The target was a zinc-finger domain-containing protein from the Bacillus cereus group.

Target sequence: MNAREKRIRILDLQDEYCRNCEYNTASHTYCRENCEIGEKIAKLGEEICRSQQGRKVITSKQWDSMCKQAVSLHEQGVGYTIIAKKLGCHASSLRGQLKKRGLWNGESQKEIQEKSRKKWDRLCQQAIKLKEIGLSYPEIARQLDIATKSLRDQMSRRRSK

Starting binder sequence: PPSFSRFALKTFEWLGINPEEDEDELDEDERLLRRAYNRVPEIAERNGSVTFDQFMSVMRPFL

All structures and binding outcomes described here were computed, and none was tested by experiment.

The first step made the substitution D53A in helix 3 of the binder, where Asp53 formed a salt bridge with target Arg19. With D53A in place, the binder was predicted to bind about as well as the parent, the best design so far, which was therefore retained. Alanine made no lasting contact, while binder Asp29 came to rest against target Arg4. The salt bridge appeared dispensable.

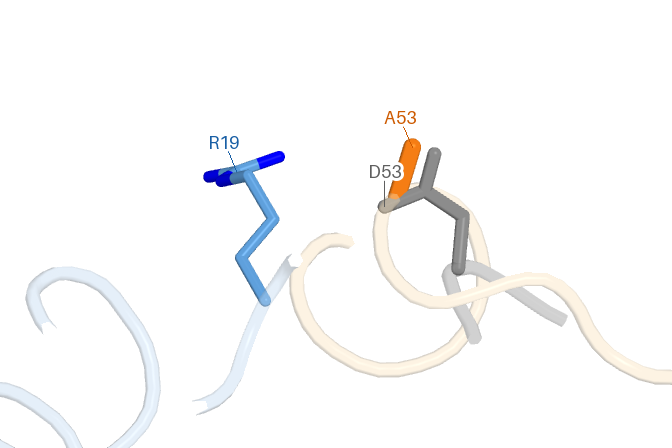
D53A beside target Arg19, with the old side chain in gray, the new one in orange and target residues in blue. Dashes in these pictures mark polar contacts in a single prediction; the discussion ignores those that don't recur across predictions.

F52K replaced the neighboring Phe52, whose ring lay against target Gln14, Asp15 and Arg19. The substitution severely impaired predicted binding and was discarded. The variant could not be placed reliably on the target. Lysine might have paired with Asp15, but it lacked the broad face of a ring and may have been repelled by Arg19.

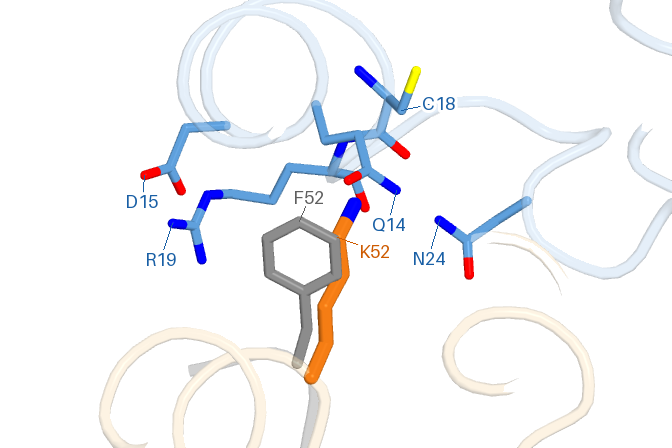
F52K, overlaid on the parent's pose, near target Gln14, Asp15 and Arg19.

The binder was next altered by L33Q in helix 2, where leucine rested on target Arg7. Its predicted grip was loosened, and the parent was kept. Again no dependable binding arrangement emerged. The aliphatic stem of arginine offers a nonpolar surface, which probably suited leucine better than a polar amide.

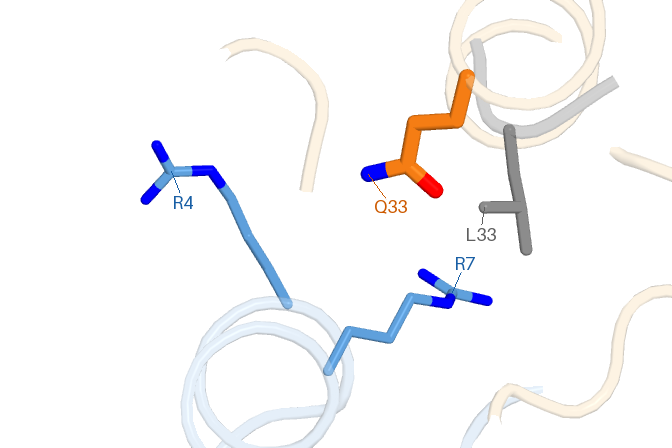
L33Q, overlaid on the parent's pose, near target Arg4 and Arg7.

D27N removed a negative charge from a binder loop residue that had no persistent target contact. Judged against the parent, the variant's modelled hold was firmer, and it became the new parent. Asn27 also stayed clear of the target, but the backbone of binder Gly16 gained a hydrogen bond to target Gln52, and binder Asp29 settled against target Arg4. The benefit was presumably indirect, perhaps through the conformation of this acidic loop.

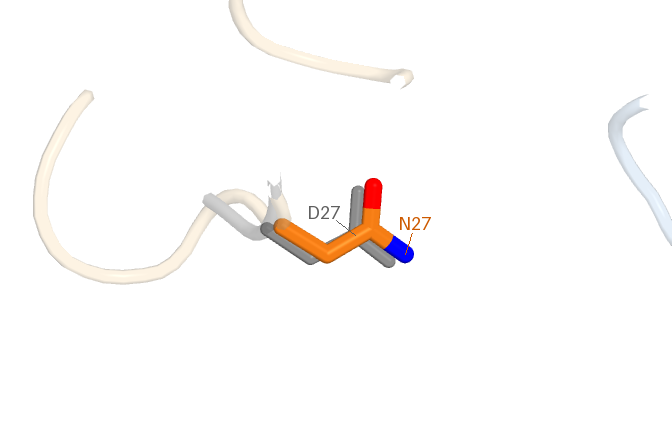
D27N, with the old binder overlaid on the new pose and no target residue near enough to draw.

F7D exchanged the ring of Phe7 in binder helix 1, which lay on target Gln14 and Asn24, for a carboxylate. With F7D in place, the binder was expected to bind worse, and the change was dropped. Asp7 only grazed target Asn24 and Thr25, and binder Lys10 lost its hydrogen bond to the Asn24 backbone and its packing on target Ala26 and Cys31. New salt bridges from binder Asp29 and Glu30 to target Arg4 and Arg7, respectively, apparently could not compensate.

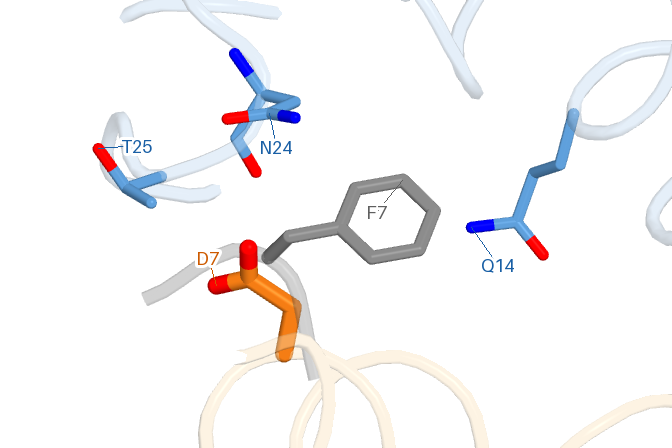
F7D beside target Gln14, Asn24 and Thr25.

E25A shortened a binder loop glutamate that brushed target Arg55, Lys56 and Ser93. It made essentially no difference to predicted binding and was not adopted. The Ala25 backbone hydrogen-bonded to Arg55 and binder Arg31 met target His90, while binder Phe7 lost contact with target Gln14. The glutamate had probably contributed little.

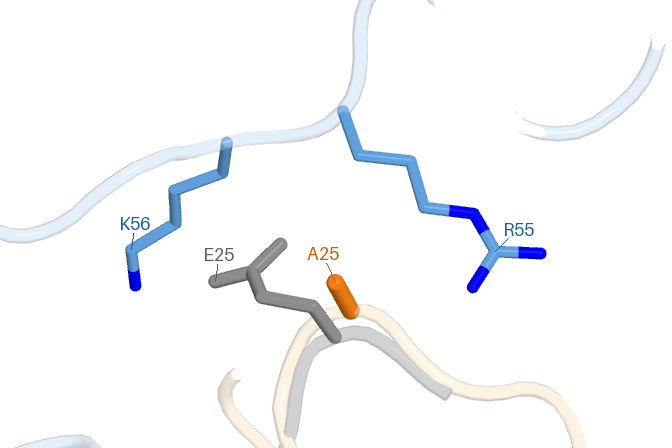
E25A beside target Arg55 and Lys56, with the old binder overlaid on the new pose.

The binder was then altered by S3R near its N-terminus, where serine had no stable target contact in this parent. Its computed grip stayed much as it was, and the parent stood. Arginine found no partner either, which likely explained the result, although binder Glu13 gained a hydrogen bond to target His28.

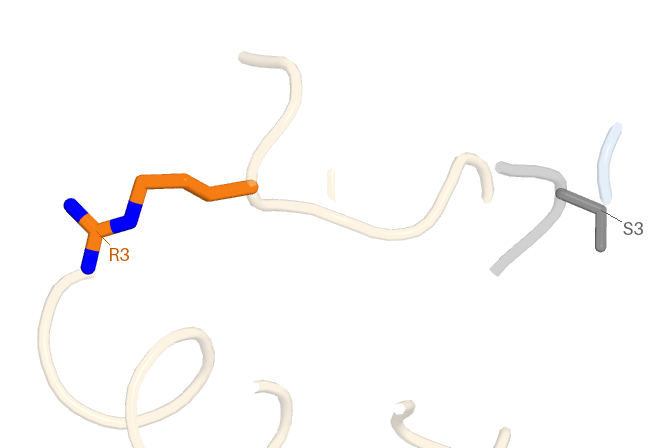
S3R, with the old binder overlaid on the new pose and no target residue in range.

D24R reversed the charge of binder loop residue Asp24, which hydrogen-bonded to the backbone of target Ser93. The variant's predicted hold was neither firmer nor looser than that of the parent, which was retained. Arg24 lay against target Gly88 but close to the like charge of target Lys56. Any repulsion may have been offset by new main-chain hydrogen bonds from binder Glu20 and Asp22 to target Ile58 and Lys56, respectively.

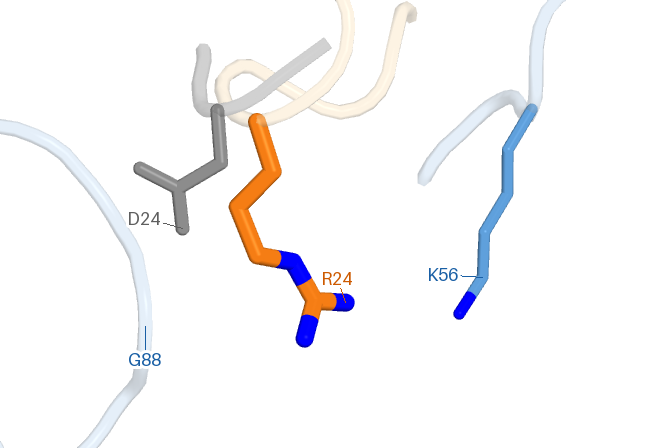
D24R beside target Lys56 and Gly88, with the old binder overlaid on the new pose.

The next step combined F4L+E13Y+E25Q. In binder helix 1, Phe4 had no regular target contact and Glu13 only skimmed target His28, while loop residue Glu25 lightly touched target Arg55, Lys56 and Ser93. With these substitutions in place, the binder was predicted to bind better, and all were carried forward. Leu4 remained off the interface, Tyr13 packed against His28, and Gln25 lay along Arg55 and Lys56, hydrogen-bonding to the Lys56 backbone. Binder Glu23 also engaged target His90. Fuller packing plausibly helped, but no single substitution could be credited.

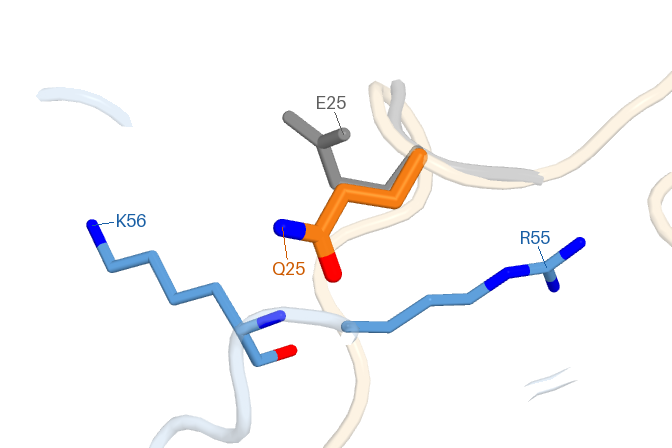
E25Q beside target Arg55 and Lys56, with the old binder overlaid on the new pose.

L15V+E30D+F52R involved all three binder helices. Leu15 lay against target Arg7, Ile10 and Leu11, with a backbone hydrogen bond to Arg7. Glu30 formed salt bridges with target Arg7 and Arg55, and Phe52 covered target Asp15, Cys18 and Arg19. The combination greatly impaired predicted binding and was rejected. It yielded no trustworthy model of the complex. A positive charge at position 52 echoed F52K, although the shorter reach of valine and aspartate could also have mattered.

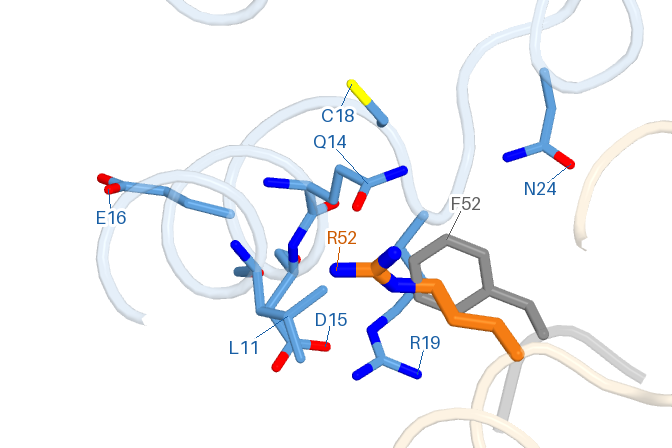
F52R, overlaid on the parent's pose, near target Gln14, Asp15, Cys18 and Arg19.

The binder was altered by E20S at a loop position that had only glancing contact with target Ile58, Ser60 and Trp63. Its modelled grip was essentially unchanged, and the parent was kept. Serine made no sustained contact, binder Glu21 lost its salt bridge to target Arg55, and binder Glu23 left target His90. These loop interactions seemed to carry little weight.

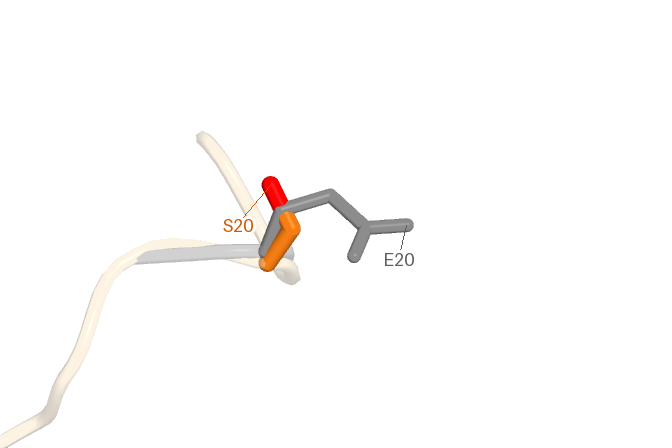
E20S, with the old binder overlaid on the new pose and no target residue close enough to show.

F7T returned to binder Phe7, which in this parent rested on target Asn24. Judged against the parent, the variant's predicted hold was far looser, and it was set aside. Thr7 hydrogen-bonded to Asn24, including its backbone, while binder Met56 lost its packing on target Gln14 and binder Glu23 its hydrogen bond to target His90. Together with F7D, this suggested that a small polar group could not replace the ring's surface, even when it formed hydrogen bonds.

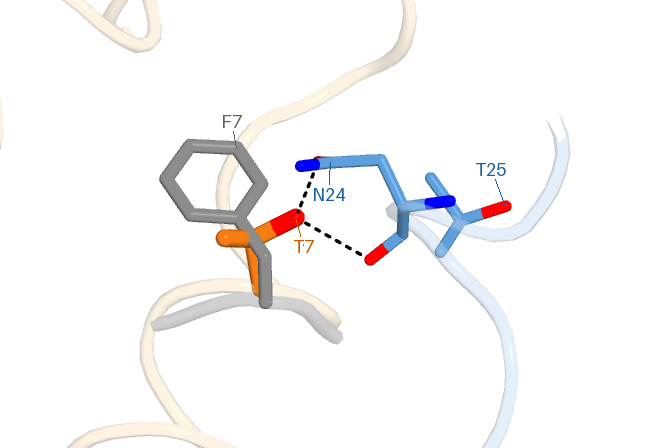
F7T beside target Asn24 and Thr25, with the old binder overlaid on the new pose.

K10R+E30R+F52Y followed. Lys10, in binder helix 1, donated hydrogen bonds to the backbone of target Tyr23, Asn24 and Ala26 and lay against His28 and Cys31. Binder Glu30 paired with target Arg7 and Arg55, and binder Phe52 rested on target Asp15, Cys18 and Arg19. With these changes in place, the binder was expected to bind far worse, and none was kept. The binder shifted on the target. Arg10 preserved the backbone bonds and Tyr52 hydrogen-bonded to Asp15, but Arg30 lost the salt bridges and merely grazed target Gln52. Charge reversal beside target arginines was a plausible cause, though it was not isolated.

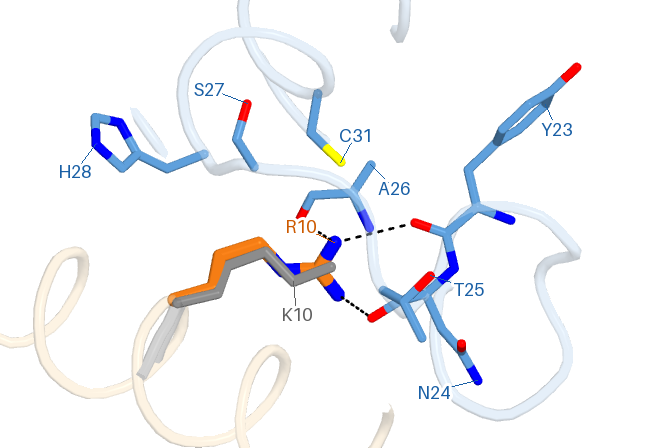
K10R among target Tyr23, Asn24, Ala26, His28 and Cys31, with the old binder overlaid on the new pose.

D53L placed leucine at binder Asp53, the salt-bridge partner of target Arg19. It impaired predicted binding and was not retained. Leu53 packed on Arg19, but the binder moved, separating its Glu23 from target His90 and breaking the bond between its Gly16 and target Gln52. Since alanine had been tolerated in an earlier parent, leucine's nonpolar bulk was a likelier cause than the missing charge.

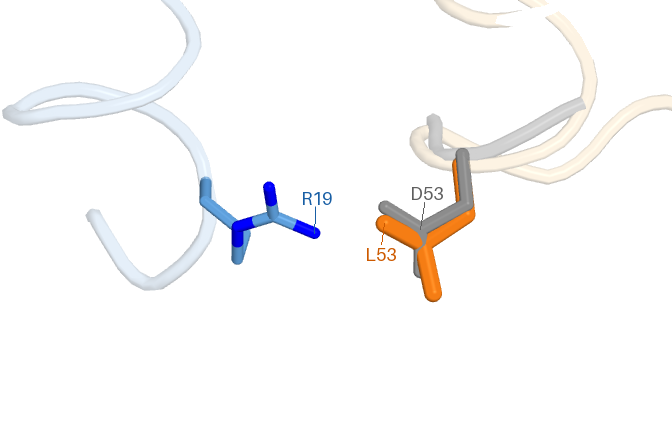
D53L beside target Arg19, with the old binder overlaid on the new pose.

The binder was next altered by E21I, at the loop glutamate that formed a salt bridge with target Arg55. Its predicted grip was tightened, and the variant became the parent. Ile21 packed against target Gln52 and Arg55, although binder Glu23 lost its hydrogen bond to target His90 and binder Met56 its contact with target Gln14. Covering the aliphatic parts of Gln52 and Arg55 was probably worth more than an ion pair competing with water.

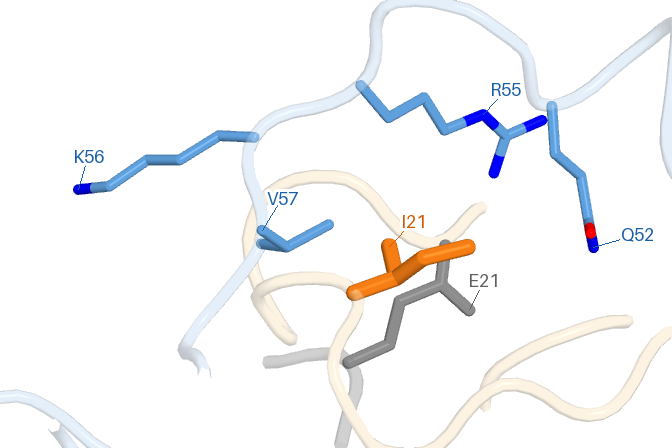
E21I beside target Gln52, Arg55, Lys56 and Val57.

S5G+Y37M+R39E changed Ser5 in binder helix 1 and Tyr37 and Arg39 in helix 2, none of which consistently touched the target. The variant's computed hold was much looser than the parent's, and it was discarded. The new residues also stayed off the interface, and the backbone of binder Asn18 gained a hydrogen bond to target Gln52. The contacts did not explain the decline, which may have arisen within the binder's own fold.

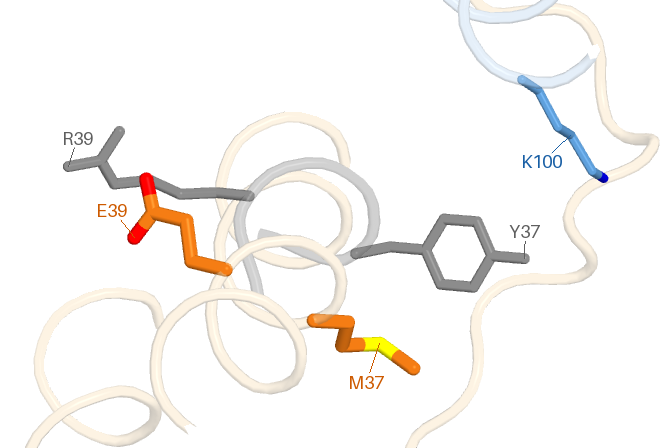
Y37M and R39E, shown with target Lys100.

S5G+P61K+F62Y paired the same glycine with substitutions at Pro61 and Phe62 in binder helix 3, likewise without stable target contacts. With these in place, the binder was predicted to bind about the same, and the parent remained. None of the new residues engaged the target, while binder Met59 met target Leu11 and binder Phe52 left target Gln14. Tolerance of Gly5 here pointed tentatively to Y37M, R39E or both in the preceding step.

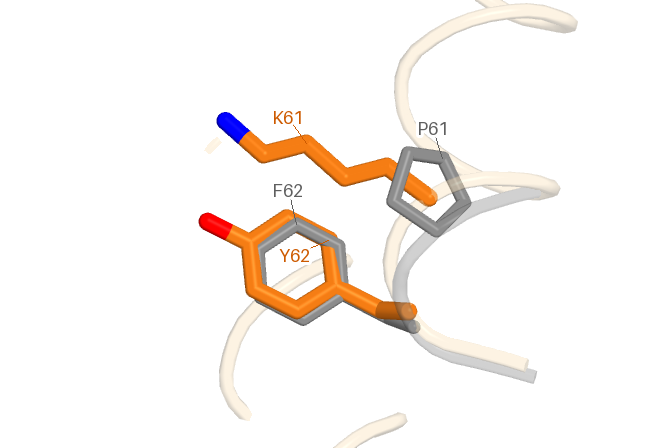
P61K and F62Y, with the old binder overlaid on the new pose and no target residue near enough to draw.

The best design overall carried F4L+E13Y+E21I+E25Q+D27N. It was predicted to bind far better than the starting binder, and its interface was modelled with confidence.

Final binder sequence: PPSLSRFALKTFYWLGINPEIDEDQLNEDERLLRRAYNRVPEIAERNGSVTFDQFMSVMRPFL

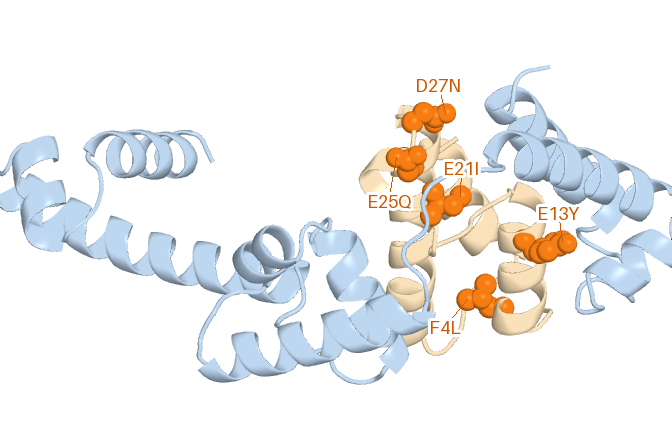
The final complex, with the target in pale blue, the binder in pale orange and side chains that differ from the start as orange spheres.

The predictions favored aromatic and aliphatic side chains laid across this target's largely polar surface. Substitutions supported keeping binder Phe7 on target Gln14 and Asn24, Phe52 on target Gln14, Asp15 and Arg19, and Leu33 on target Arg7. In the loop, they favored a nonpolar residue at position 21 against target Gln52 and Arg55, and neutral asparagine at 27. Binder Tyr13 and Gln25 were favored only as part of a group.

Other features of the modelled interface were never varied alone. Binder Trp14, Leu15, Met56 and Leu63 together covered target Ile8, Ile10, Leu11 and Ile41. Binder Lys10 bonded to the backbone of the target loop around Asn24, while binder Glu30 and Arg60 complemented target Arg55 and the Asp12 and Asp15 pair, respectively.

The predictions disfavored small polar residues at binder position 7, a positive charge at 52, glutamine at 33 and leucine at 53. With less certainty, they also argued against reversing the charge at 30 and against changing Tyr37 and Arg39 together, even though both lay outside the interface.